# Reshaping a nanobody against a STAS/SEC14 domain

Our target is a STAS/SEC14 domain-containing protein from Chryseolinea soli.

Target sequence: MQLFFETDYIIISYDKANQVLVGKWKIAPTSAEFREGMNSLIAAMEHFKTGKILTDTTYLGTIHPNDQRWSATEWKQRATKVGYSKIAIIIPADVFTQMAVEDTINQLESPLLFAYFNNTEDAIDWIK

Starting nanobody, numbered sequentially: QVQLQESGGGLVQPGGSLRLSCSASGSLSEFFLAGWYRQALGKQRELVANILDDGSTDYIDSVKGRFTISRDNAKNMVYLQMNSLKPEDTAVYFCNAEKLRKKYLFLPISYWGQGTQVTVSS

In silico complex, binder last:
Amino acid sequence: MQLFFETDYIIISYDKANQVLVGKWKIAPTSAEFREGMNSLIAAMEHFKTGKILTDTTYLGTIHPNDQRWSATEWKQRATKVGYSKIAIIIPADVFTQMAVEDTINQLESPLLFAYFNNTEDAIDWIK
Amino acid sequence: QVQLQESGGGLVQPGGSLRLSCSASGSLSEFFLAGWYRQALGKQRELVANILDDGSTDYIDSVKGRFTISRDNAKNMVYLQMNSLKPEDTAVYFCNAEKLRKKYLFLPISYWGQGTQVTVSS
Repeated sequence: MQLFFETDYIIISYDKANQVLVGKWKIAPTSAEFREGMNSLIAAMEHFKTGKILTDTTYLGTIHPNDQRWSATEWKQRATKVGYSKIAIIIPADVFTQMAVEDTINQLESPLLFAYFNNTEDAIDWIK
Repeated sequence: QVQLQESGGGLVQPGGSLRLSCSASGSLSEFFLAGWYRQALGKQRELVANILDDGSTDYIDSVKGRFTISRDNAKNMVYLQMNSLKPEDTAVYFCNAEKLRKKYLFLPISYWGQGTQVTVSS
């Protein structure tokens, strides 16, 4: 694991063996901190020339609707230009259980592949 | 569960026009983002145009000035007017709509149609 970026709210490292960026949200960020961390993931993808992200969002908390909109539009457009292709997202177990029923049917062919996990081992196996 | 269904694809000569329609089985007003993507044979799916719930639009450079996206929430429809079509516009076009999640996630819930073929013959 090679450290790329660390603040009080996120750590971003590179797993060279699997060519995967590993992001861990350490605390619930403000909106500004969320966007800075997401933009640093773009910088890391460009630096290491990988489009694969594993992110641990266990402590991320609730994200403001404006930040969800920003991530789905501006962030996604910029990330795709530097090669963003695939994201594995680790979430709290109670959130994982709630989501398992609601999300599965309409994800047949997406230009951005994503999947949710309640543990790191399964996320690594899927993204590698 | 929302289902999206595209229509209006077909074969057209260069310089021609087509209008794609996307019908949503649920309320489109629940979606902050709707859009069109396309996938040419052997290529990755790429964004063509987005429209937000506030009416603002965004287009990739190669279609600006030729394509117009619109949405009609009352009819649960998203449209793509495609003018001045070129052979490189040949692709399967997919309707997309996204709505916000209520907690813990930064990725919206994304819905896709099955696609409609647009072919621009040389």

Every structure and outcome here is computed from predicted interfaces rather than measured.

## CDR1 and the target helix

We begin with the substitutions F32Y and L33R. Binder F32 rests on target R69 and A72, and L33 on target T73. The pair is far inferior by the score. No reliable pose emerges, so contacts cannot tell us why.

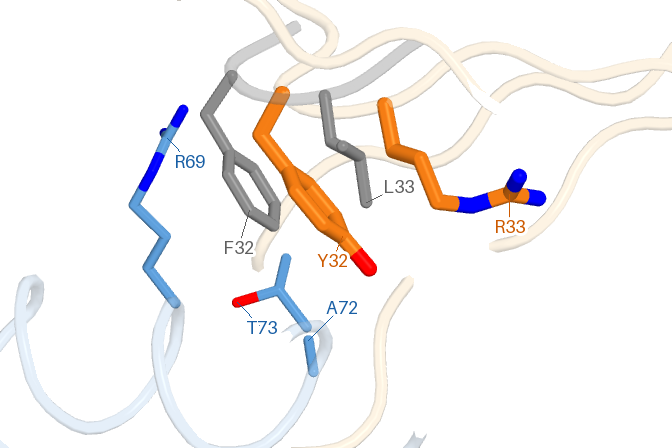
F32Y and L33R, old side chains gray and new orange, with target R69, A72 and T73 in blue. Only one of the repeated predictions is pictured each time, with dashes for its possible hydrogen bonds; the text goes by what most predictions agree on, which may be fewer bonds.

## CDR3 and the hydrophobic pocket

Next come R101L and I109F. R101 forms a salt bridge with target D103 and hydrogen bonds with Q68 and Y116, while I109 grazes target D103. By the score, the result is inferior. Phenylalanine reaches target M99 and D103, but leucine loses arginine's polar bonds, which may outweigh that gain.

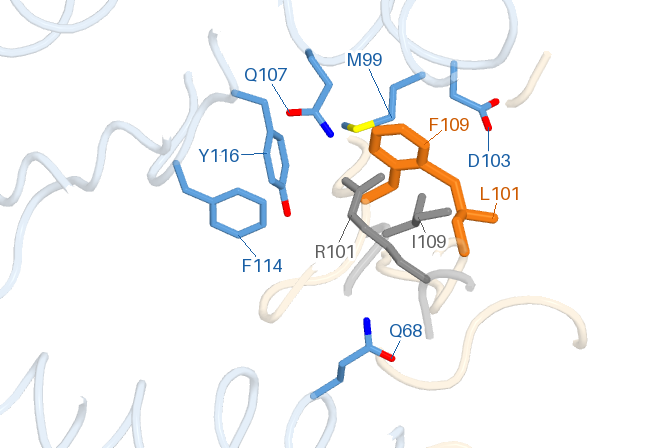
R101L and I109F near target Q68, M99, D103 and Y116.

Round three combines D58Y, K103P and L107F. D58 brushes target Q77, K103 skims target T62 and Q98, and L107 lies against target I89 and F114. This design is far superior by the score and becomes the incumbent. Tyrosine settles on target Q77, while proline touches little. F107 adds target S71, W75 and I87, plus backbone hydrogen bonds to Q68 and Y116. A fuller pocket plausibly helps, though no substitution is isolated.

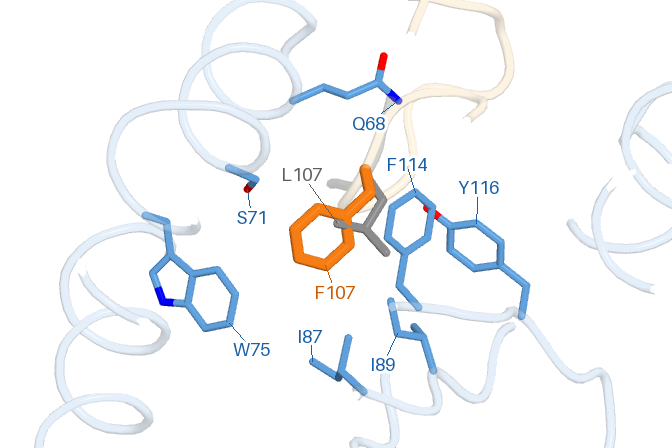
L107F among target S71, W75, I87, I89 and F114.

## Around target K76

Now take Y58F, E98R and P108D. Y58 contacts target Q77, E98 pairs with target K76, and P108 sits on target Q68 and A72. The score rates this far inferior. Phenylalanine keeps its contact, but arginine puts positive charge beside K76 and aspartate loses proline's packing. Either could be costly.

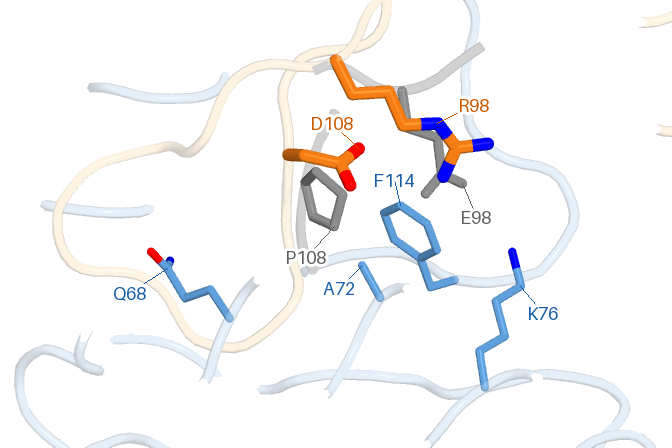
P108D and E98R near target Q68, A72 and K76.

Round five brings E98D, at that same salt bridge, and K102E, at a position without a steady partner. Superior by the score, the pair is carried forward. Aspartate keeps the bridge, binder E102 remains unengaged, and binder W112 gains target P111. The contacts offer no clear explanation.

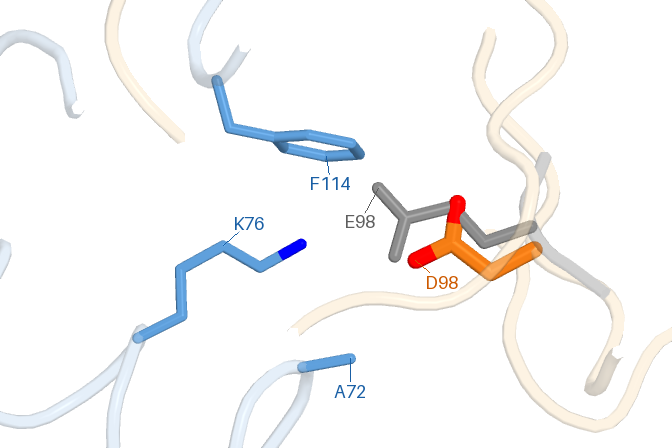
E98D beside target A72, K76 and F114.

## CDR2 and the CDR3 tip

Consider N50I, Y58N and L105H. N50 grazes target K76 and Q77, Y58 covers target Q77 and K81, and L105 meets target I91 and Y116. The combination proves inferior by the score. Histidine gains a hydrogen bond to target T57, but asparagine only brushes Q77, and binder L33 and L52 leave target T73. Lost helix packing may be responsible.

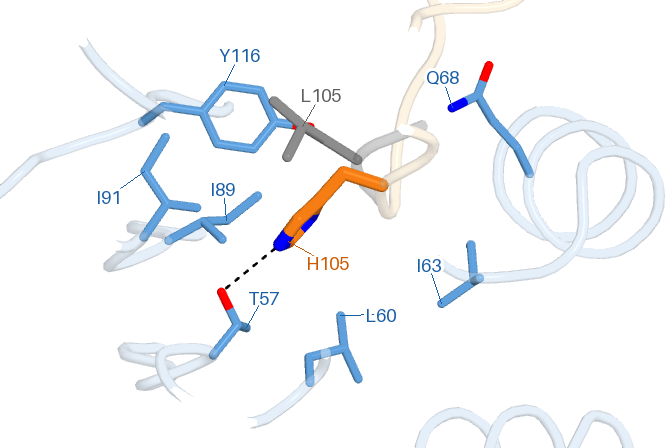
L105H among target T57, L60, I91 and Y116.

D98W and F107H replace the partner of target K76 and the ring in the pocket. By the score, they are far inferior. Tryptophan cannot form the salt bridge, and the more polar histidine loses target S71, W75 and I87. Probably both losses matter.

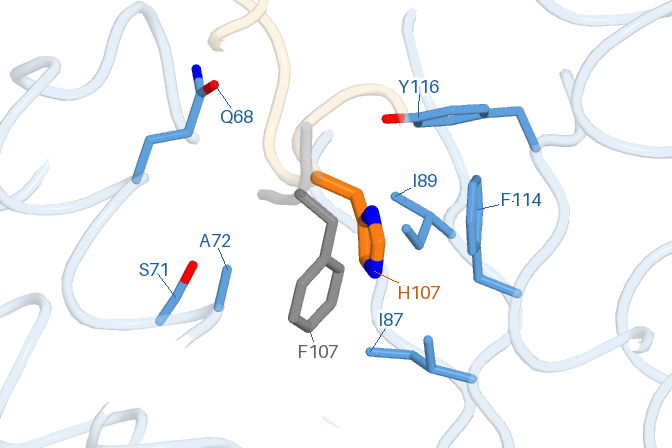
F107H near target S71, I87, I89 and F114.

In round eight, D53Q alters the salt-bridge partner of target R69, and Y58L the ring over target Q77 and K81. The outcome is inferior by the score. Glutamine finds no lasting contact and leucine retains only Q77, suggesting that the charge, the ring or both are useful.

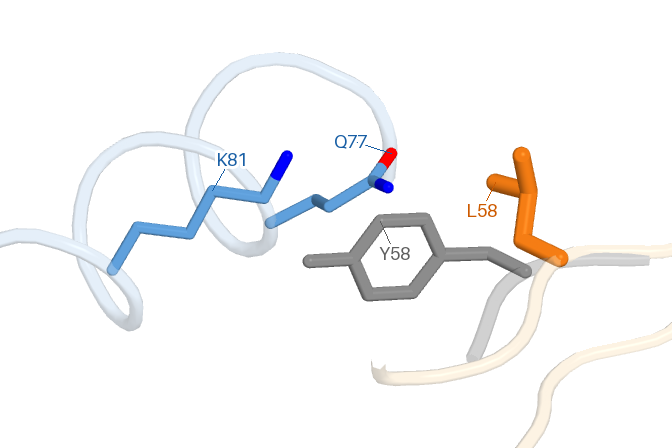
Y58L beside target Q77 and K81.

## The pocket's rim

We turn to L33T and L100R. L33 leans on target A72 and T73, and L100 on target Q68 and R69. This variant comes out far inferior by the score. Both replacements hardly reach the helix, which appears to favor nonpolar cover here.

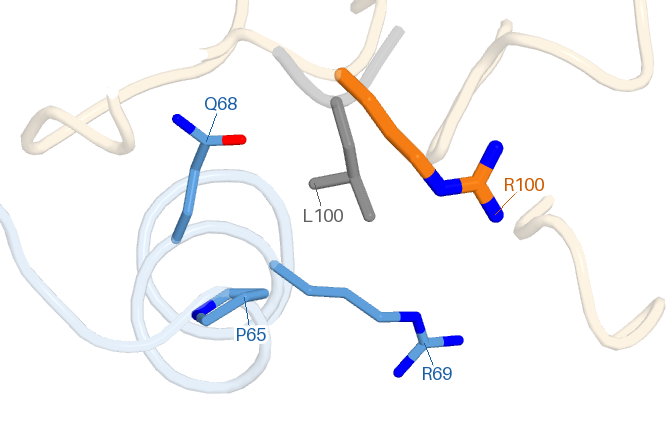
L100R near target P65, Q68 and R69.

P108L and Y111F change the proline against target Q68 and A72 and a tyrosine hydrogen-bonded to target E102. The score marks them far inferior. Leucine makes only glancing contact, and phenylalanine, lacking the hydroxyl, moves to target N106. Proline's rigidity may also help shape the loop.

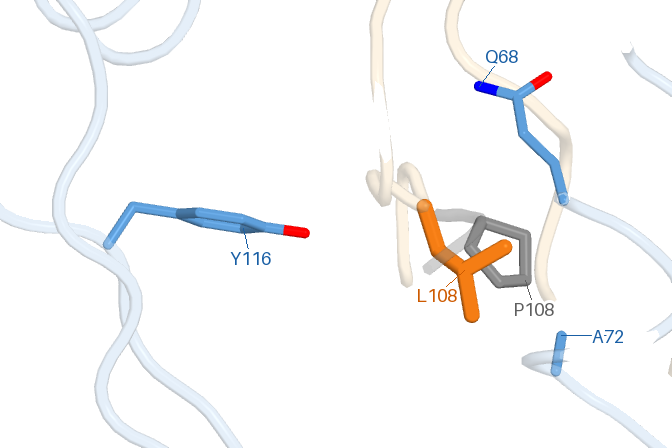
P108L beside target Q68, A72 and Y116.

Round eleven pairs L105N with S110G. L105 nestles against target I91 and Y116, while S110 has a backbone hydrogen bond with target N106. The design is far inferior by the score. Asparagine bonds to target Y116 but gives up the packing, glycine loses contact, and the pose shifts. Less hydrophobic surface and a looser backbone are plausible causes.

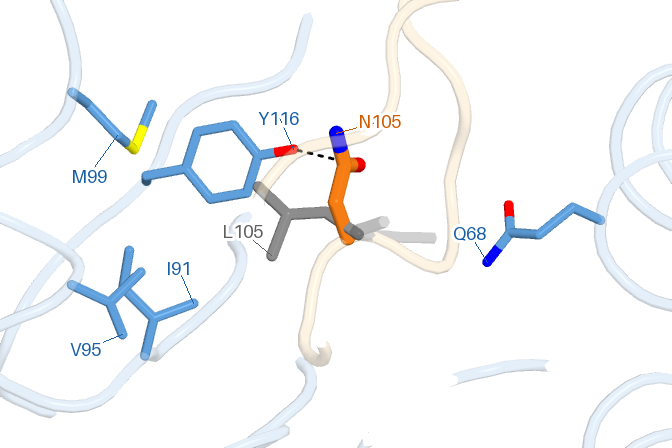
L105N near target Q68, I91 and Y116.

## The pocket floor and neighboring loop

Next are F32Y, F106L and F107W. F32 lies on target R69 and A72, F107 occupies its pocket, and F106 spans target W25, F34, M38, T57, L60, I63 and I89. By the score, the trio is far inferior. Tyrosine trades target A72 for T73, leucine keeps only F34, M38 and I89, and tryptophan loses I87 and I89. The larger ring may fit poorly, but we cannot separate the effects.

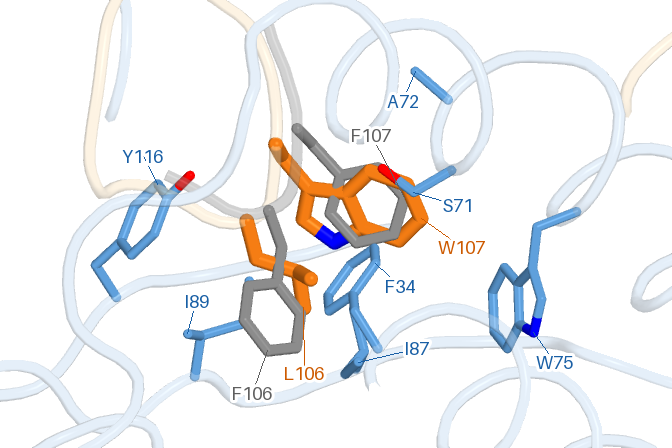
F106L and F107W among target F34, W75, I87 and I89.

What about P103V and Y104W? P103 touches target V95, and Y104 rests on target I63 and P65, bonding to I63 backbone to backbone. They are far inferior by the score. Valine moves to target Q98, and tryptophan still packs, but backbone bonds disappear at binder positions 104, 106 and 107. That suggests a distorted loop.

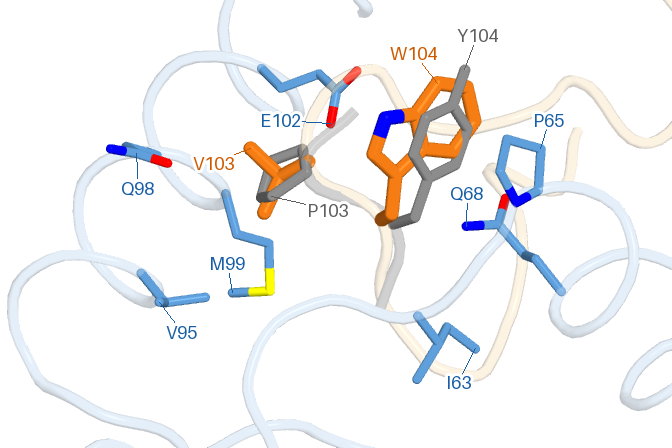
Y104W and P103V near target I63, P65, V95 and Q98.

Round fourteen makes D98E, opposite target K76, and F106I, at the ring spanning the pocket floor. The result is superior by the score, giving a new incumbent. The salt bridge persists, and binder V2 gains a backbone bond to target E102. Isoleucine holds target F34, M38 and I89 and, unlike the earlier leucine, keeps the backbone bond to S71. Fit may matter more than breadth, although either substitution could be responsible.

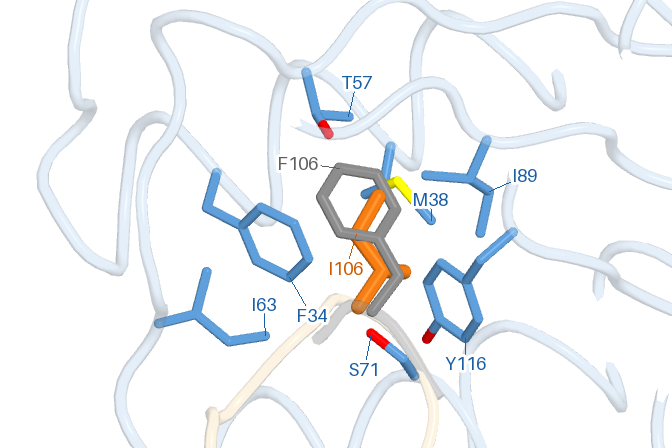
F106I among target F34, M38, S71 and I89.

Y58N and I106F then replace the tyrosine on target Q77 and that isoleucine on F34, M38 and I89. The score finds this far inferior. Asparagine still contacts Q77 and phenylalanine recovers its broad packing, so the contacts do not explain the drop.

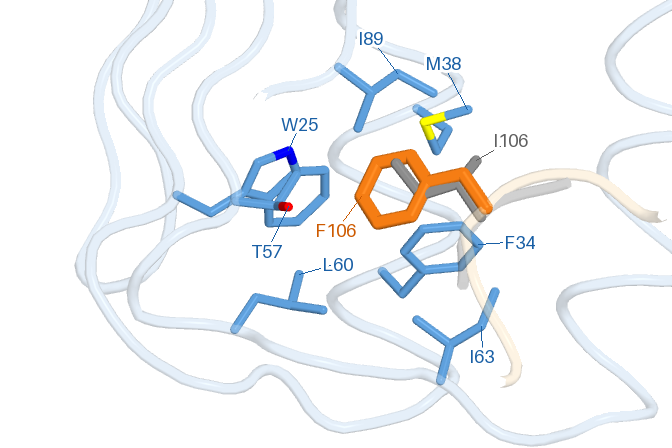
I106F among target W25, F34, M38, L60 and I89.

## Aromatic contacts across the interface

With L52V and F107L, we change a leucine on target T73 and the ring against target W75 and I87. This is inferior by the score. Valine only skims T73, and leucine reaches neither W75 nor I87. Both side chains may simply be too small.

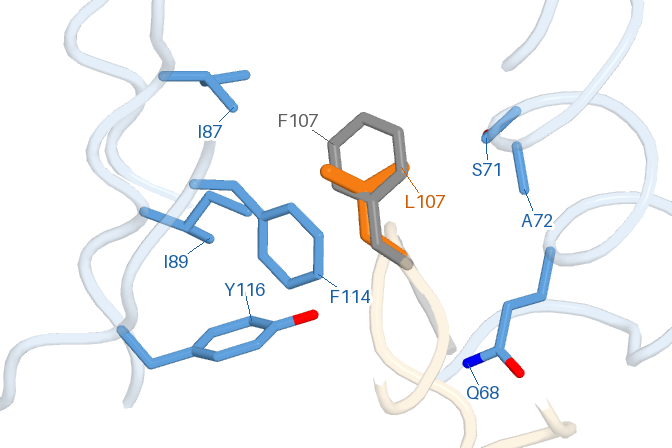
F107L near target S71, I87, I89 and F114.

Y104W and F107Y alter the ring on target I63 and P65 and the pocket ring touching target I89. Together they are far inferior by the score. Their backbone bonds survive, and tryptophan adds target Q68, but tyrosine exchanges I89 for A72. Its hydroxyl may suit the nonpolar pocket poorly, though tryptophan could share the blame.

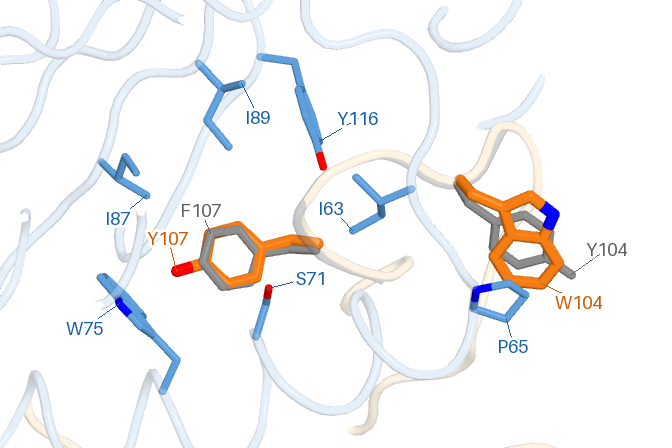
F107Y and Y104W near target I63, P65, W75 and I89.

Round eighteen combines F32E, Y58S and Y111H, whose original rings contact target R69 and A72, Q77, and E102, respectively. By the score, it is far inferior. Glutamate finds no steady partner, serine scarcely reaches Q77, and histidine switches to target N106. Lost aromatic packing probably outweighs a new salt bridge from binder D61 to target K81.

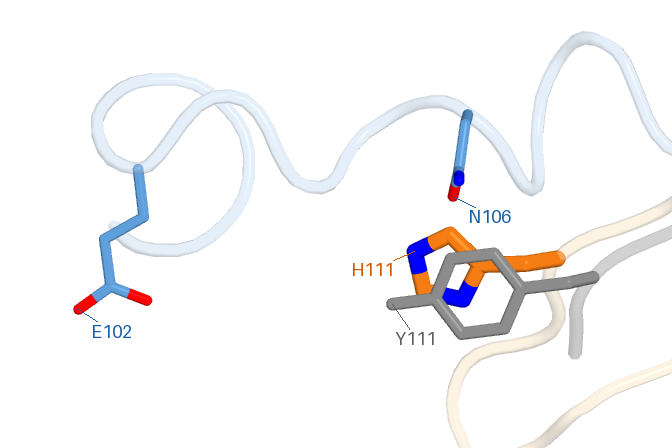
Y111H beside target E102 and N106.

## What this target wants

The best design comes from round fourteen and is far superior to the start by the score, with a confidently predicted interface. It carries D58Y, K102E, K103P, F106I and L107F, with position 98 back at glutamate.

Final sequence: QVQLQESGGGLVQPGGSLRLSCSASGSLSEFFLAGWYRQALGKQRELVANILDDGSTYYIDSVKGRFTISRDNAKNMVYLQMNSLKPEDTAVYFCNAEKLREPYLIFPISYWGQGTQVTVSS

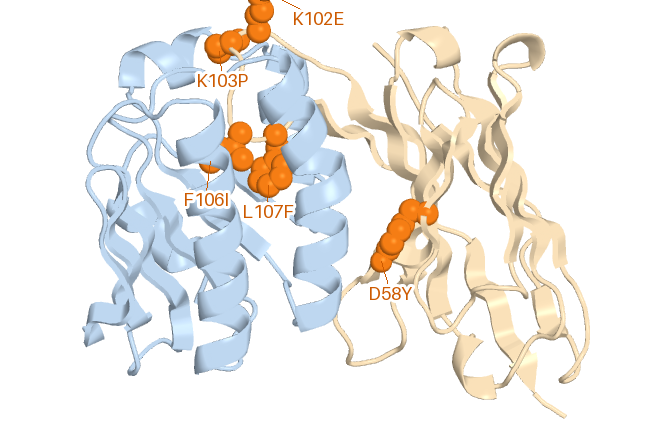
The final complex, target pale blue and binder pale orange, with side chains changed from the start as orange spheres.

The predictions favor a hydrophobic CDR3 tip: phenylalanine at 107 against target W75, I87, I89 and F114, isoleucine at 106 against target F34 and M38, and leucine at 105 against target I91 and Y116. Binder P103, Y104 and P108 appear to support a loop whose backbone bonds to target I63, Q68, S71 and Y116.

Along the target helix, they favor packing from binder F32, L33, L52, Y58 and L100. They also favor matched polar partners: an acid at 98 for target K76, D53 for target R69, R101 for target D103, and Y111 for target E102.

They disfavor positive charge facing target K76, polar replacements at 105 or 107, tryptophan at 104 or 107, and losing either proline. Because the substitutions come in groups, each of these preferences remains an inference.